The binder covered a helix and the neighboring strand and loops of the copper insertion chaperone and transporter component from Actinomycetota, or possibly one domain of it. This surface ran from an exposed glutamine and histidine, across small hydrophobic side chains, to a cluster of glutamates.

Target sequence: MSTLDFTVSGMTCQHCVASVTEEVTELPGVSEVDVDLATGRLHVVGEVTAEQVQAAVAEAGSYTAQPA

Starting antibody Fv: VH: EVQLVESGGGLVQPGGSLRLSCAASGFTLDGSWMNWVRQAPGKGLEWVGEISLWSTSGTTHYAESVKGRFTISRDDSKNSLYLQMNSLKTEDTAVYYCARNFIPTKRSPDENEQKDPWGQGTTVTVSS VL: DIVMTQTPLSLSVTPGQPASISCKSSQSLLYDDGKNDLNWVLQKPGQSPQRLIYEVSNRDSGVPDRFSGSGSGTDFTLKISRVEAEDVGVYYCMQALVYNTFGQGTKLEIK

A model of the two together, with the target as the first chain:
């Protein structure tokens, strides 16, 4: 069980936040996902790696997650 | 079928506190964006704040006029939202509505899930 | 914050005549290829608000086809082709792109 934090670039609206949250939530092993539009922060709890989360964020659209 | 019902309004003195409730039926709160909106007597609609319900912790954001005084929370077991209002001022006098904001995504592109309901409102009066 | 500006703020219309309400946003509401998060809300006298149109031009269930929305970017219009007595109330544009903000409202009356 990991607690991972990222800064996500490219999120400019609530539709962006929803898309990022949806893709990260779909990862096997994720138990919590929190995304904040104002700060660009992504908080993930689960049996996942940073690389898996980064890939899911890239799948959501033109977004990039950098470990915080 | 999709419905929101606000409750908990009343008369309160300046500086007081009040907790409003918003009960949802016909949909689950998780995966939704929920808002509180208010309307002062004879005035227009004013957004108060939101809670993102894609996770259990829920991210909140507030209008500057209420930041630090109002808190939005949820109880998924009761399919309900709350607005905790502290340090109330006379300018907080209004009818308070909760409203759903469905946000489509690539995996959930459903413009057809269309009725974003508004509740009937609950009245808060802040007066000496 | 995205500021929404409506004109006119009050509109008095003879029954059967058209009406038009303008809404301008301080920032583009475009979020996808061709999509804009601009909505119209109607509050009839003594009632709670109800969404009328979402995503610029999509009428909610039960909304008559005499209501139409158009626009893109920062400029949007709600039109009523033939105003009826039941159309009285206050019309708000609302963006849901970055949190929510409402226009000031346009009060529609029958003269």
């Amino acid at each position: 069980m990991s607690t991972l934090d990222f800064t996500v670039s490219g999120m400019t609206c609530q539709h962006c936040v929803a898309s990022v949250t949806e893709e990260v939530t779909e990862l096997p092993g994720v138990s919590e996902v929190d995304v904040d539009l104002a700060t660009g922060r992504l908080h993930v709890v689960g049996e996942v790696t940073a690389e898996q989360v980064q890939a899911a964020v890239a799948e959501a659209g033109s977004y990039t997650a950098q470990p915080a | 079928e999709v419905q929101l019902v606000e409750s908990g309004g009343g008369l309160v003195q300046p500086g007081g506190s009040l907790r409003l409730s918003c009960a949802a039926s016909g949909f689950t709160l998780d995966g939704s964006w929920m808002n509180w909106v208010r309307q002062a007597p004879g005035k227009g609609l004013e957004w108060v704040g939101e809670i993102s319900l894609w996770s259990t912790s829920g991210t909140t954001h507030y209008a500057e006029s209420v930041k630090g005084r109002f808190t939005i929370s949820r109880d998924d077991s009761k399919n309900s939202l709350y607005l905790q209002m502290n340090s109330l001022k006379t300018e907080d006098t209004a009818v308070y509505y909760c409203a759903r904001n469905f946000i489509p995504t690539k995996r959930s592109p459903d413009e057809n899930e269309q009725k974003d309901p508004w509740g009937q409102g609950t009245t808060v009066t802040v007066s000496s | 914050d995205i500021v929404m500006t409506q004109t006119p703020l009050s509109l008095s219309v003879t029954p059967g005549q058209p009406a038009s309400i303008s809404c301008k946003s301080s920032q583009s509401l475009l979020y996808d290829d061709g999509k804009n998060d601009l909505n119209w809300v109607l509050q009839k006298p003594g009632q709670s608000p109800q969404r009328l149109i979402y995503e610029v031009s999509n009428r909610d269930s039960g909304v008559p086809d005499r209501f139409s929305g158009s626009g893109s970017g920062t400029d949007f219009t709600l039109k009523i082709s033939r105003v009826e007595a039941e159309d009285v109330g206050v019309y708000y544009c609302m963006q849901a792109l970055v949190y929510n903000t409402f226009g000031q409202g346009t009060k529609l009356e029958i003269k």

All structures were predicted and all outcomes came from comparing the modelled interfaces, so nothing here was measured. Each variant was compared with its parent, the best design at that point. Binder residues are labelled heavy or light, and residues without a chain label are the target's. Numbering is sequential along each chain and follows no antibody scheme.

## Variant 1

Heavy R107H with light Y31N left predicted affinity about the same, and the parent stayed. In CDR-H3, histidine kept arginine's contacts with target E22 and E26 but turned the salt bridge to E23 into a hydrogen bond. Light N31 lay against H15, as tyrosine had. A new salt bridge from heavy K106 to E59 may have compensated for the lost one.

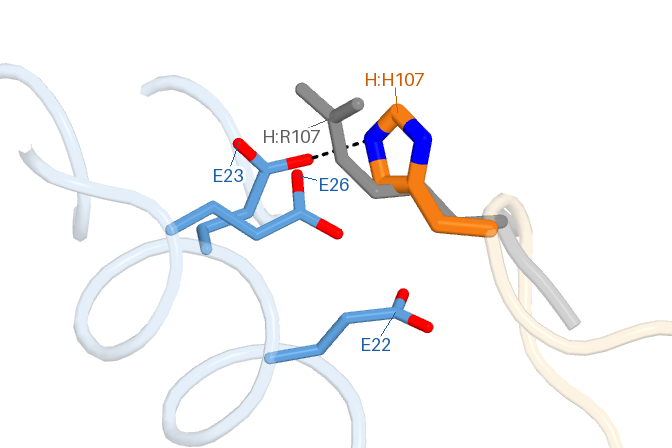
Heavy R107H beside target E22, E23 and E26, with the old side chain gray, the new one orange and target residues blue. Throughout, dashed lines are the polar contacts of just the one model drawn; the text follows the consensus of the predictions, so the two can differ.

## Variant 2

Heavy S55D and heavy N101V were computed to be neutral together and were not kept. Aspartate exchanged serine's hydrogen bond to the target V33 backbone for one to the V35 backbone, but brought its negative charge close to D34. Heavy N101 had only grazed Q14, so valine had little contact to lose.

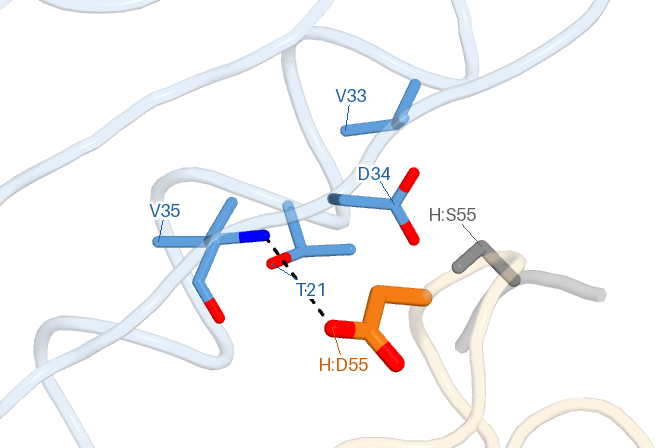
Heavy S55D near target V33, D34 and V35.

## Variant 3

Heavy S55R, heavy T105Y and light Y99L were predicted to destabilize the complex and were dropped. Arginine reached the backbone of target V30 and S31 instead of V33. Heavy Y105 gave up threonine's hydrogen bond to E22 and its fit against A18 and S19, suggesting that a ring suited this spot poorly. Light L99 lost L37, and the salt bridge from heavy R107 to E23 also disappeared.

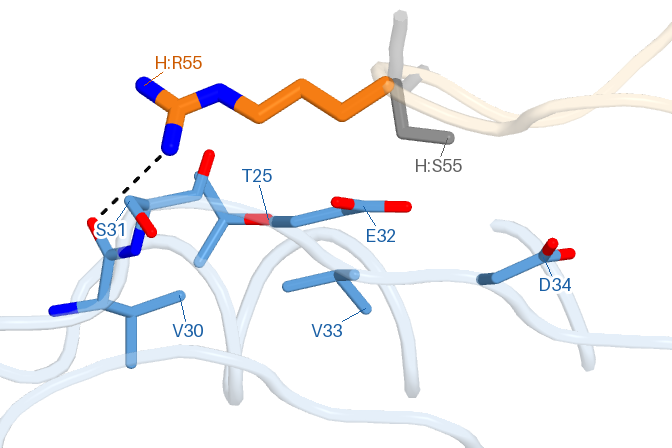
Heavy S55R along target V30, S31, E32 and V33.

## Variant 4

With heavy W33F, heavy S52N and heavy T56P, predicted affinity increased, and this variant became the parent. Phenylalanine preserved tryptophan's packing on target Q14 and V17. Asparagine hydrogen-bonded to the V35 backbone, where the shorter serine had made no steady contact, while proline had no lasting contact of its own. Nearby, heavy L53 settled onto A18 and T21. The gain could not be assigned to any one replacement.

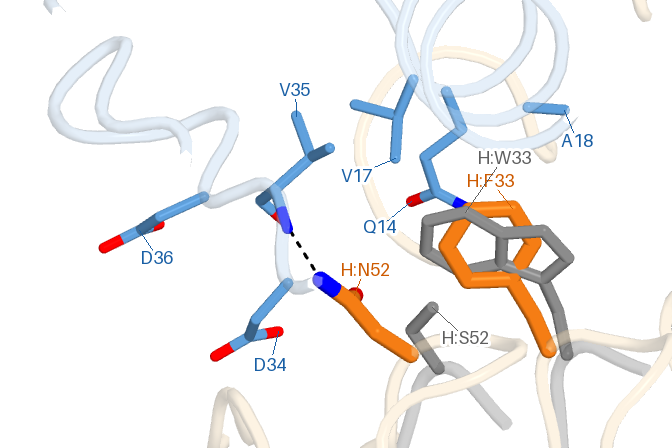
Heavy W33F and heavy S52N with target Q14, V17 and V35.

## Variant 5

Heavy F33I plus heavy N52Y sent computed binding down, so the parent was retained. Isoleucine touched target Q14 but no longer V17. Tyrosine packed against Q14, V17 and L37 at the expense of the bond to the V35 backbone, and heavy E50 lost its hydrogen bond to Q14. The added packing apparently did not repay these losses.

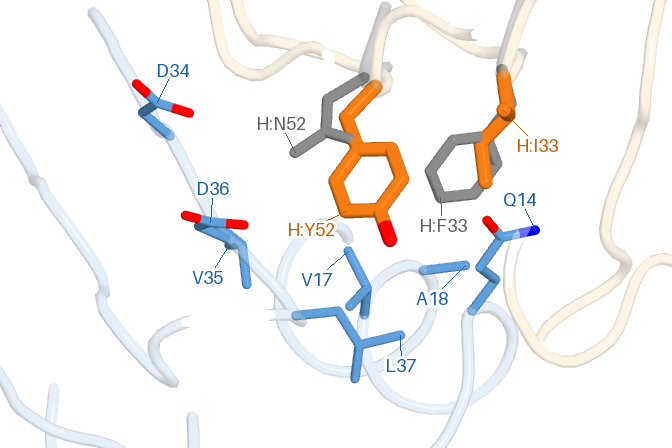
Heavy N52Y and heavy F33I among target Q14, V17, V35 and L37.

## Variant 6

Heavy W54G alone was predicted to stabilize the complex and was carried forward. Tryptophan had rested on target T21 and T25, whereas glycine only brushed the surface. However, heavy S55 gained a backbone-to-backbone hydrogen bond with V33, and heavy T59 switched its hydrogen bond from D34 to the V35 backbone. Removing the bulky ring probably let CDR-H2 fit the target strand more closely.

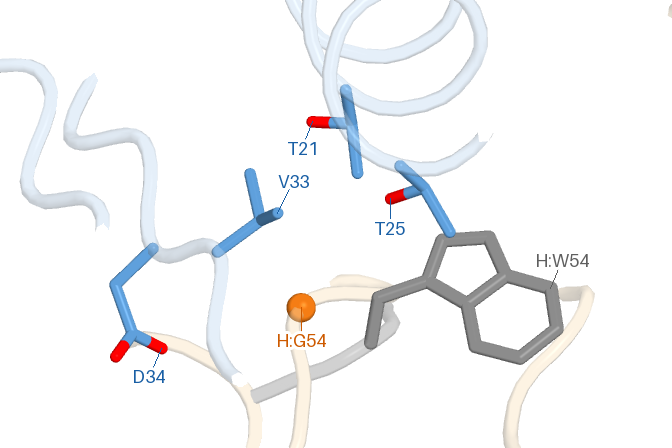
Heavy W54G near target T21, T25, V33 and D34.

## Variant 7

Heavy T59D with light L97G was computed to be strongly unfavorable and was discarded. Aspartate formed a salt bridge with target R41, but lost the bond to V35 and sat near D34 and D36, where repulsion was likely. Glycine maintained the backbone bond to Q14 while removing leucine's packing on C13.

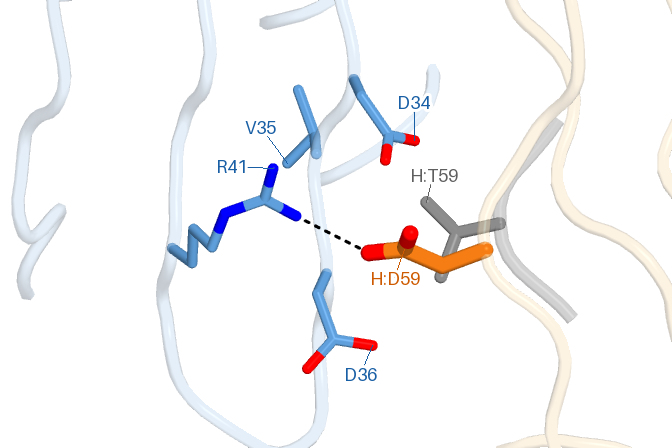
Heavy T59D with target D34, V35, D36 and R41.

## Variant 8

Heavy S57N, heavy S108H and light D37F decreased predicted affinity, and none was kept. Asparagine, like serine, scarcely reached target D34. Histidine retained a side-chain hydrogen bond to E22 but lost the one from the binder backbone. Phenylalanine lay against H15 yet could not hydrogen-bond to it as aspartate had. Either polar loss could have contributed.

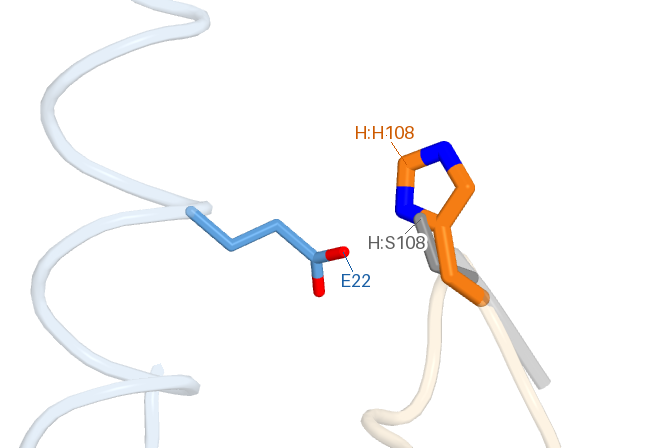
Heavy S108H beside target E22.

## Variant 9

After heavy N101S, heavy S108Q and light D37H, computed binding went down sharply, leaving the parent in place. Heavy S101 lost only a faint contact with target Q14, and light H37 still hydrogen-bonded to H15. The clearest loss was at heavy 108, where the longer glutamine made none of serine's hydrogen bonds to E22, although its effect was not isolated.

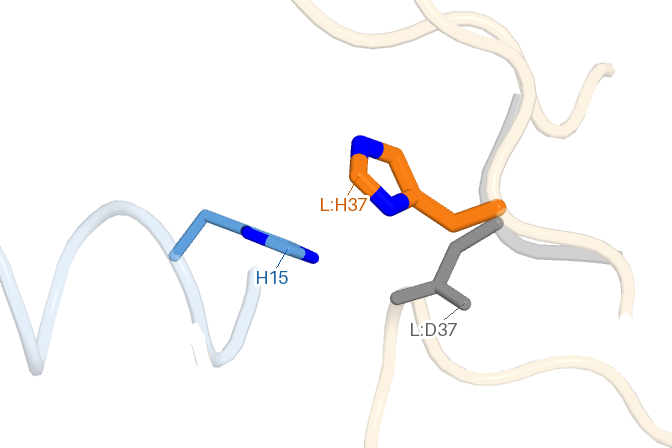
Light D37H beside target H15.

## Variant 10

Heavy L53I and heavy Q114R were computed to be favorable, and both entered the parent. Isoleucine covered target A18 and T21, as leucine had, and heavy F33 gained packing on A18. Neither residue at heavy 114 made steady target contact. The branched isoleucine may have adjusted local packing, but the contacts explained little of the gain.

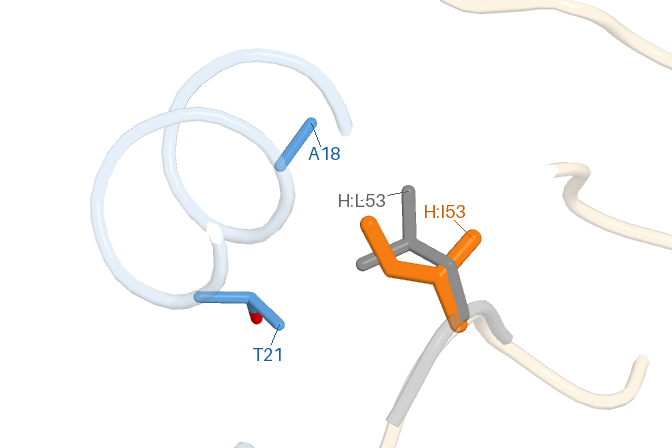
Heavy L53I against target A18 and T21.

## Variant 11

Heavy S55G, heavy K106H and heavy S108Q were predicted to destabilize the complex greatly and were set aside. Glycine preserved the backbone pairing with target V33. Histidine lost lysine's salt bridge and hydrogen bond to E59, glutamine lost serine's hold on E22, and heavy T59 let go of V35. Weaker anchoring of CDR-H3 on the glutamates was a plausible cause.

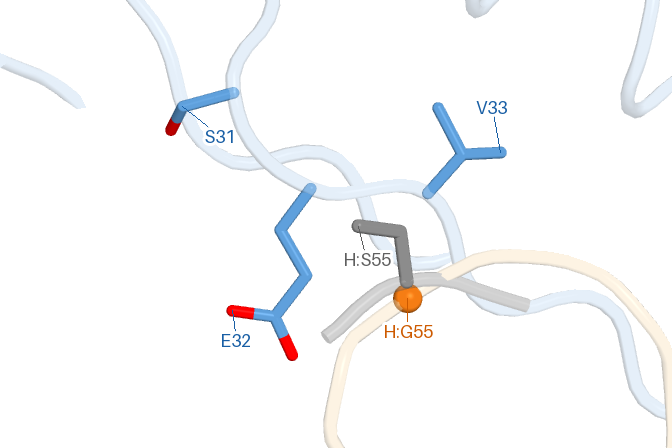
Heavy S55G next to target S31, E32 and V33.

## Variant 12

Light Y99V by itself caused a large decrease in predicted affinity, so tyrosine stayed. Valine kept the binder backbone's bond to target Q14, but neither packed on L37 nor bonded to the A38 backbone. Heavy E50 also lost Q14. Tyrosine's reach and hydroxyl both seemed useful against this target loop.

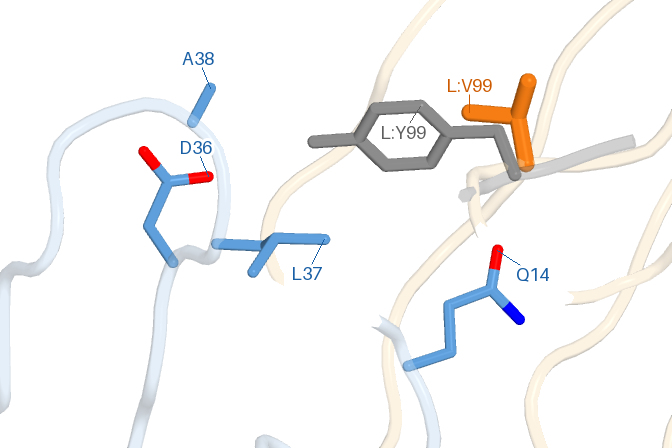
Light Y99V with target Q14, L37 and A38.

## Variant 13

Heavy S57N alone left computed binding essentially unchanged and was not adopted. Both side chains merely skimmed target D34. This suggested that the decline in variant 8 had come from one or both of its other replacements.

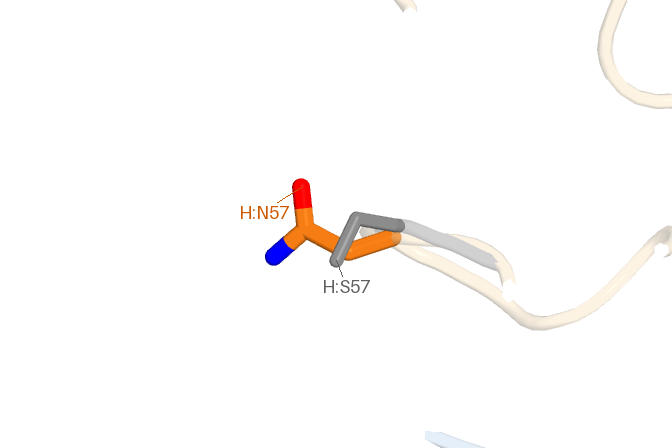
Heavy S57N, with no target residue near enough to be drawn.

## Variant 14

Heavy T59Y was computed to be unfavorable, and threonine was retained. The ring spread over target D34, V35 and D36, but the hydrogen bond to the V35 backbone vanished, as did the packing of light Y99 on L37. Broader coverage appeared to be worth less here than a well-placed small hydroxyl.

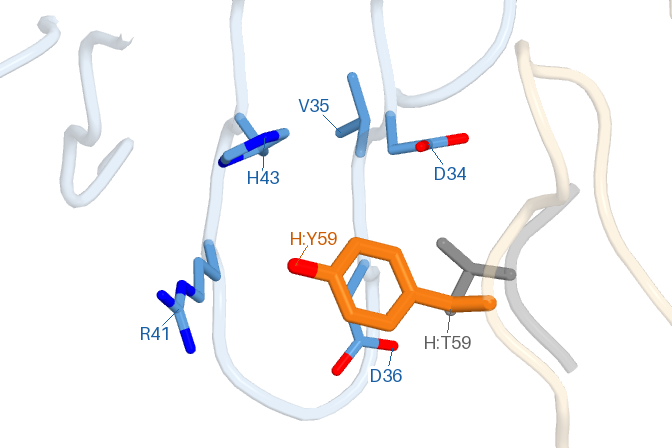
Heavy T59Y over target D34, V35 and D36.

## Variant 15

With light A96Q, light V98R and light Y99Q, predicted affinity decreased steeply, and the parent stood. Light 96 remained marginal to the interface. Arginine improved on valine's glancing contacts, bonding to the target T12 backbone and packing on L37. Light Q99, however, lost tyrosine's hydrogen bonds to Q14 and A38 and its packing on L37, consistent with the cost of removing that ring in variant 12.

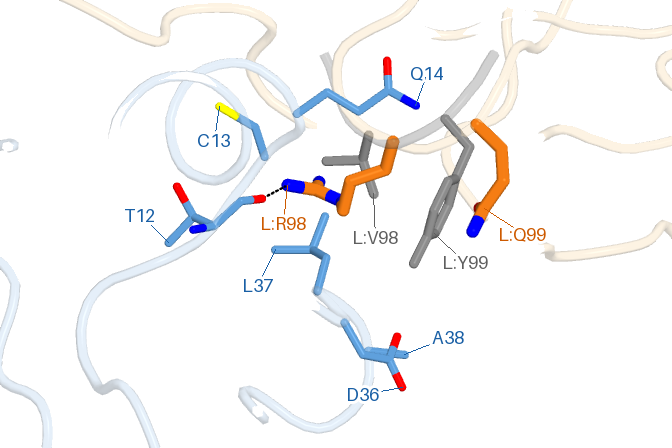
Light V98R and light Y99Q near target T12, Q14, L37 and A38.

## Variant 16

Heavy E50V, heavy R107Y and light Y99F lowered computed binding and were not carried forward. Valine could not reproduce glutamate's hydrogen bond to target Q14. Heavy Y107 replaced the E23 salt bridge with a hydrogen bond and lost its backbone bond to E22. Light F99, lacking the hydroxyl, lost both A38 and L37. Each replacement removed a polar contact, so any could have mattered.

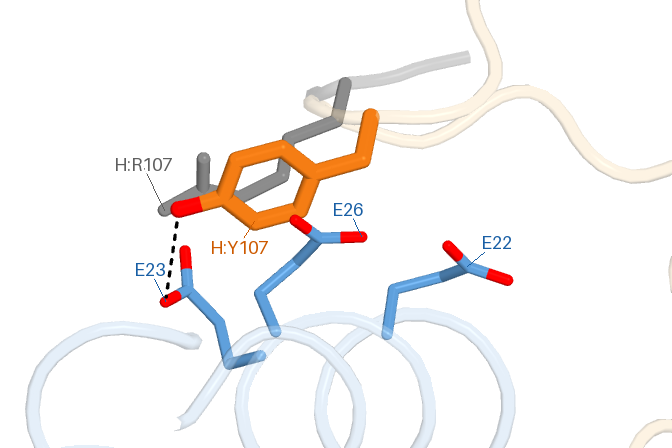
Heavy R107Y beside target E22, E23 and E26.

## Variant 17

Heavy S55I combined with light D37K was predicted to destabilize the complex and was dropped. Isoleucine kept the backbone pairing with target V33 and added packing on E32 and V33. Lysine touched H15 without aspartate's hydrogen bond, a loss that may have outweighed the extra packing.

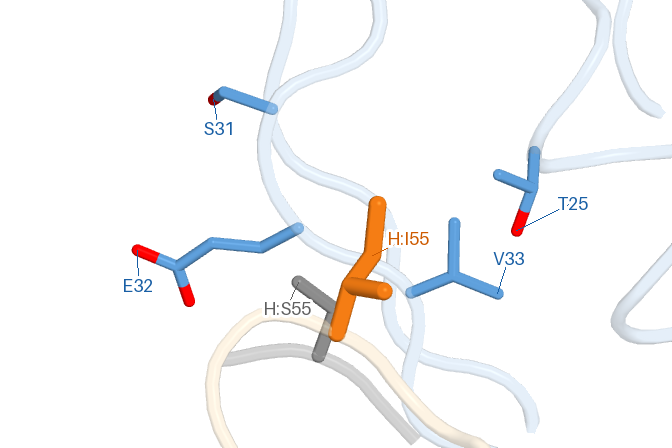
Heavy S55I alongside target E32 and V33.

## Variant 18

Heavy T59R and light D37H were computed to be highly unfavorable, and the parent was kept. Arginine formed salt bridges with target D34 and D36 but gave up threonine's bond to the V35 backbone. Histidine still hydrogen-bonded to H15. These contacts did not account for so large a drop, though light D37H had also been part of the steep decline in variant 9.

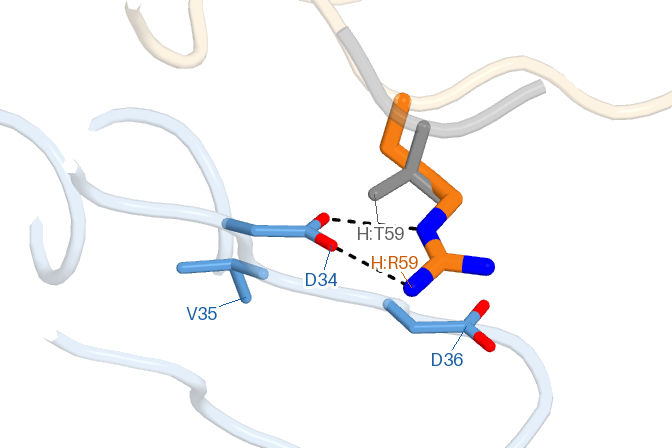
Heavy T59R with target D34, V35 and D36.

## The resulting design

Variant 10 was the best overall, with predicted affinity far above that of the start. It carried heavy W33F, heavy S52N, heavy L53I, heavy W54G, heavy T56P and heavy Q114R, with the light chain unchanged.

Final sequence: VH: EVQLVESGGGLVQPGGSLRLSCAASGFTLDGSFMNWVRQAPGKGLEWVGEINIGSPSGTTHYAESVKGRFTISRDDSKNSLYLQMNSLKTEDTAVYYCARNFIPTKRSPDENERKDPWGQGTTVTVSS VL: DIVMTQTPLSLSVTPGQPASISCKSSQSLLYDDGKNDLNWVLQKPGQSPQRLIYEVSNRDSGVPDRFSGSGSGTDFTLKISRVEAEDVGVYYCMQALVYNTFGQGTKLEIK

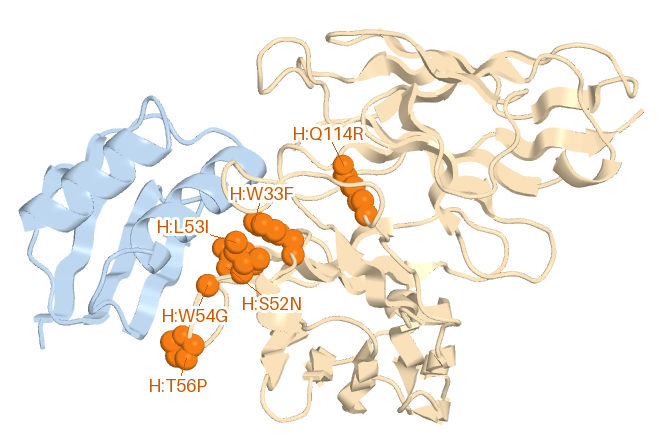
The whole final complex, with the target pale blue, the binder pale orange and side chains that differ from the start as orange spheres.

## What this target wants

Along the target strand, the predictions favored a compact CDR-H2 that hydrogen-bonded to exposed backbone: heavy S55 to V33, and heavy N52 and heavy T59 to V35. Glycine was preferred to tryptophan at heavy 54, and threonine to tyrosine at heavy 59. On the helix, the favored design placed hydrophobic heavy F33 and heavy I53 over the patch formed by V17, A18 and T21.

Around target Q14 and H15, the clearest preference was for tyrosine at light 99, reaching L37 and A38. Acidic heavy E50 and light D37 supplied hydrogen bonds to Q14 and H15 respectively, while light L97 covered C13. At the glutamates, small hydroxyl residues, heavy T105 and heavy S108, held E22, and basic heavy K106 and heavy R107 paired with E59 and E23. Apart from light 99, these positions were tested only in combinations, and histidine was tolerated at heavy 107 in one of them.

The predictions argued against replacing light Y99 or heavy T59 and, less directly, against replacing light D37 or enlarging heavy S108. Extra bulk or new salt bridges generally did not make up for the hydrogen bonds they displaced.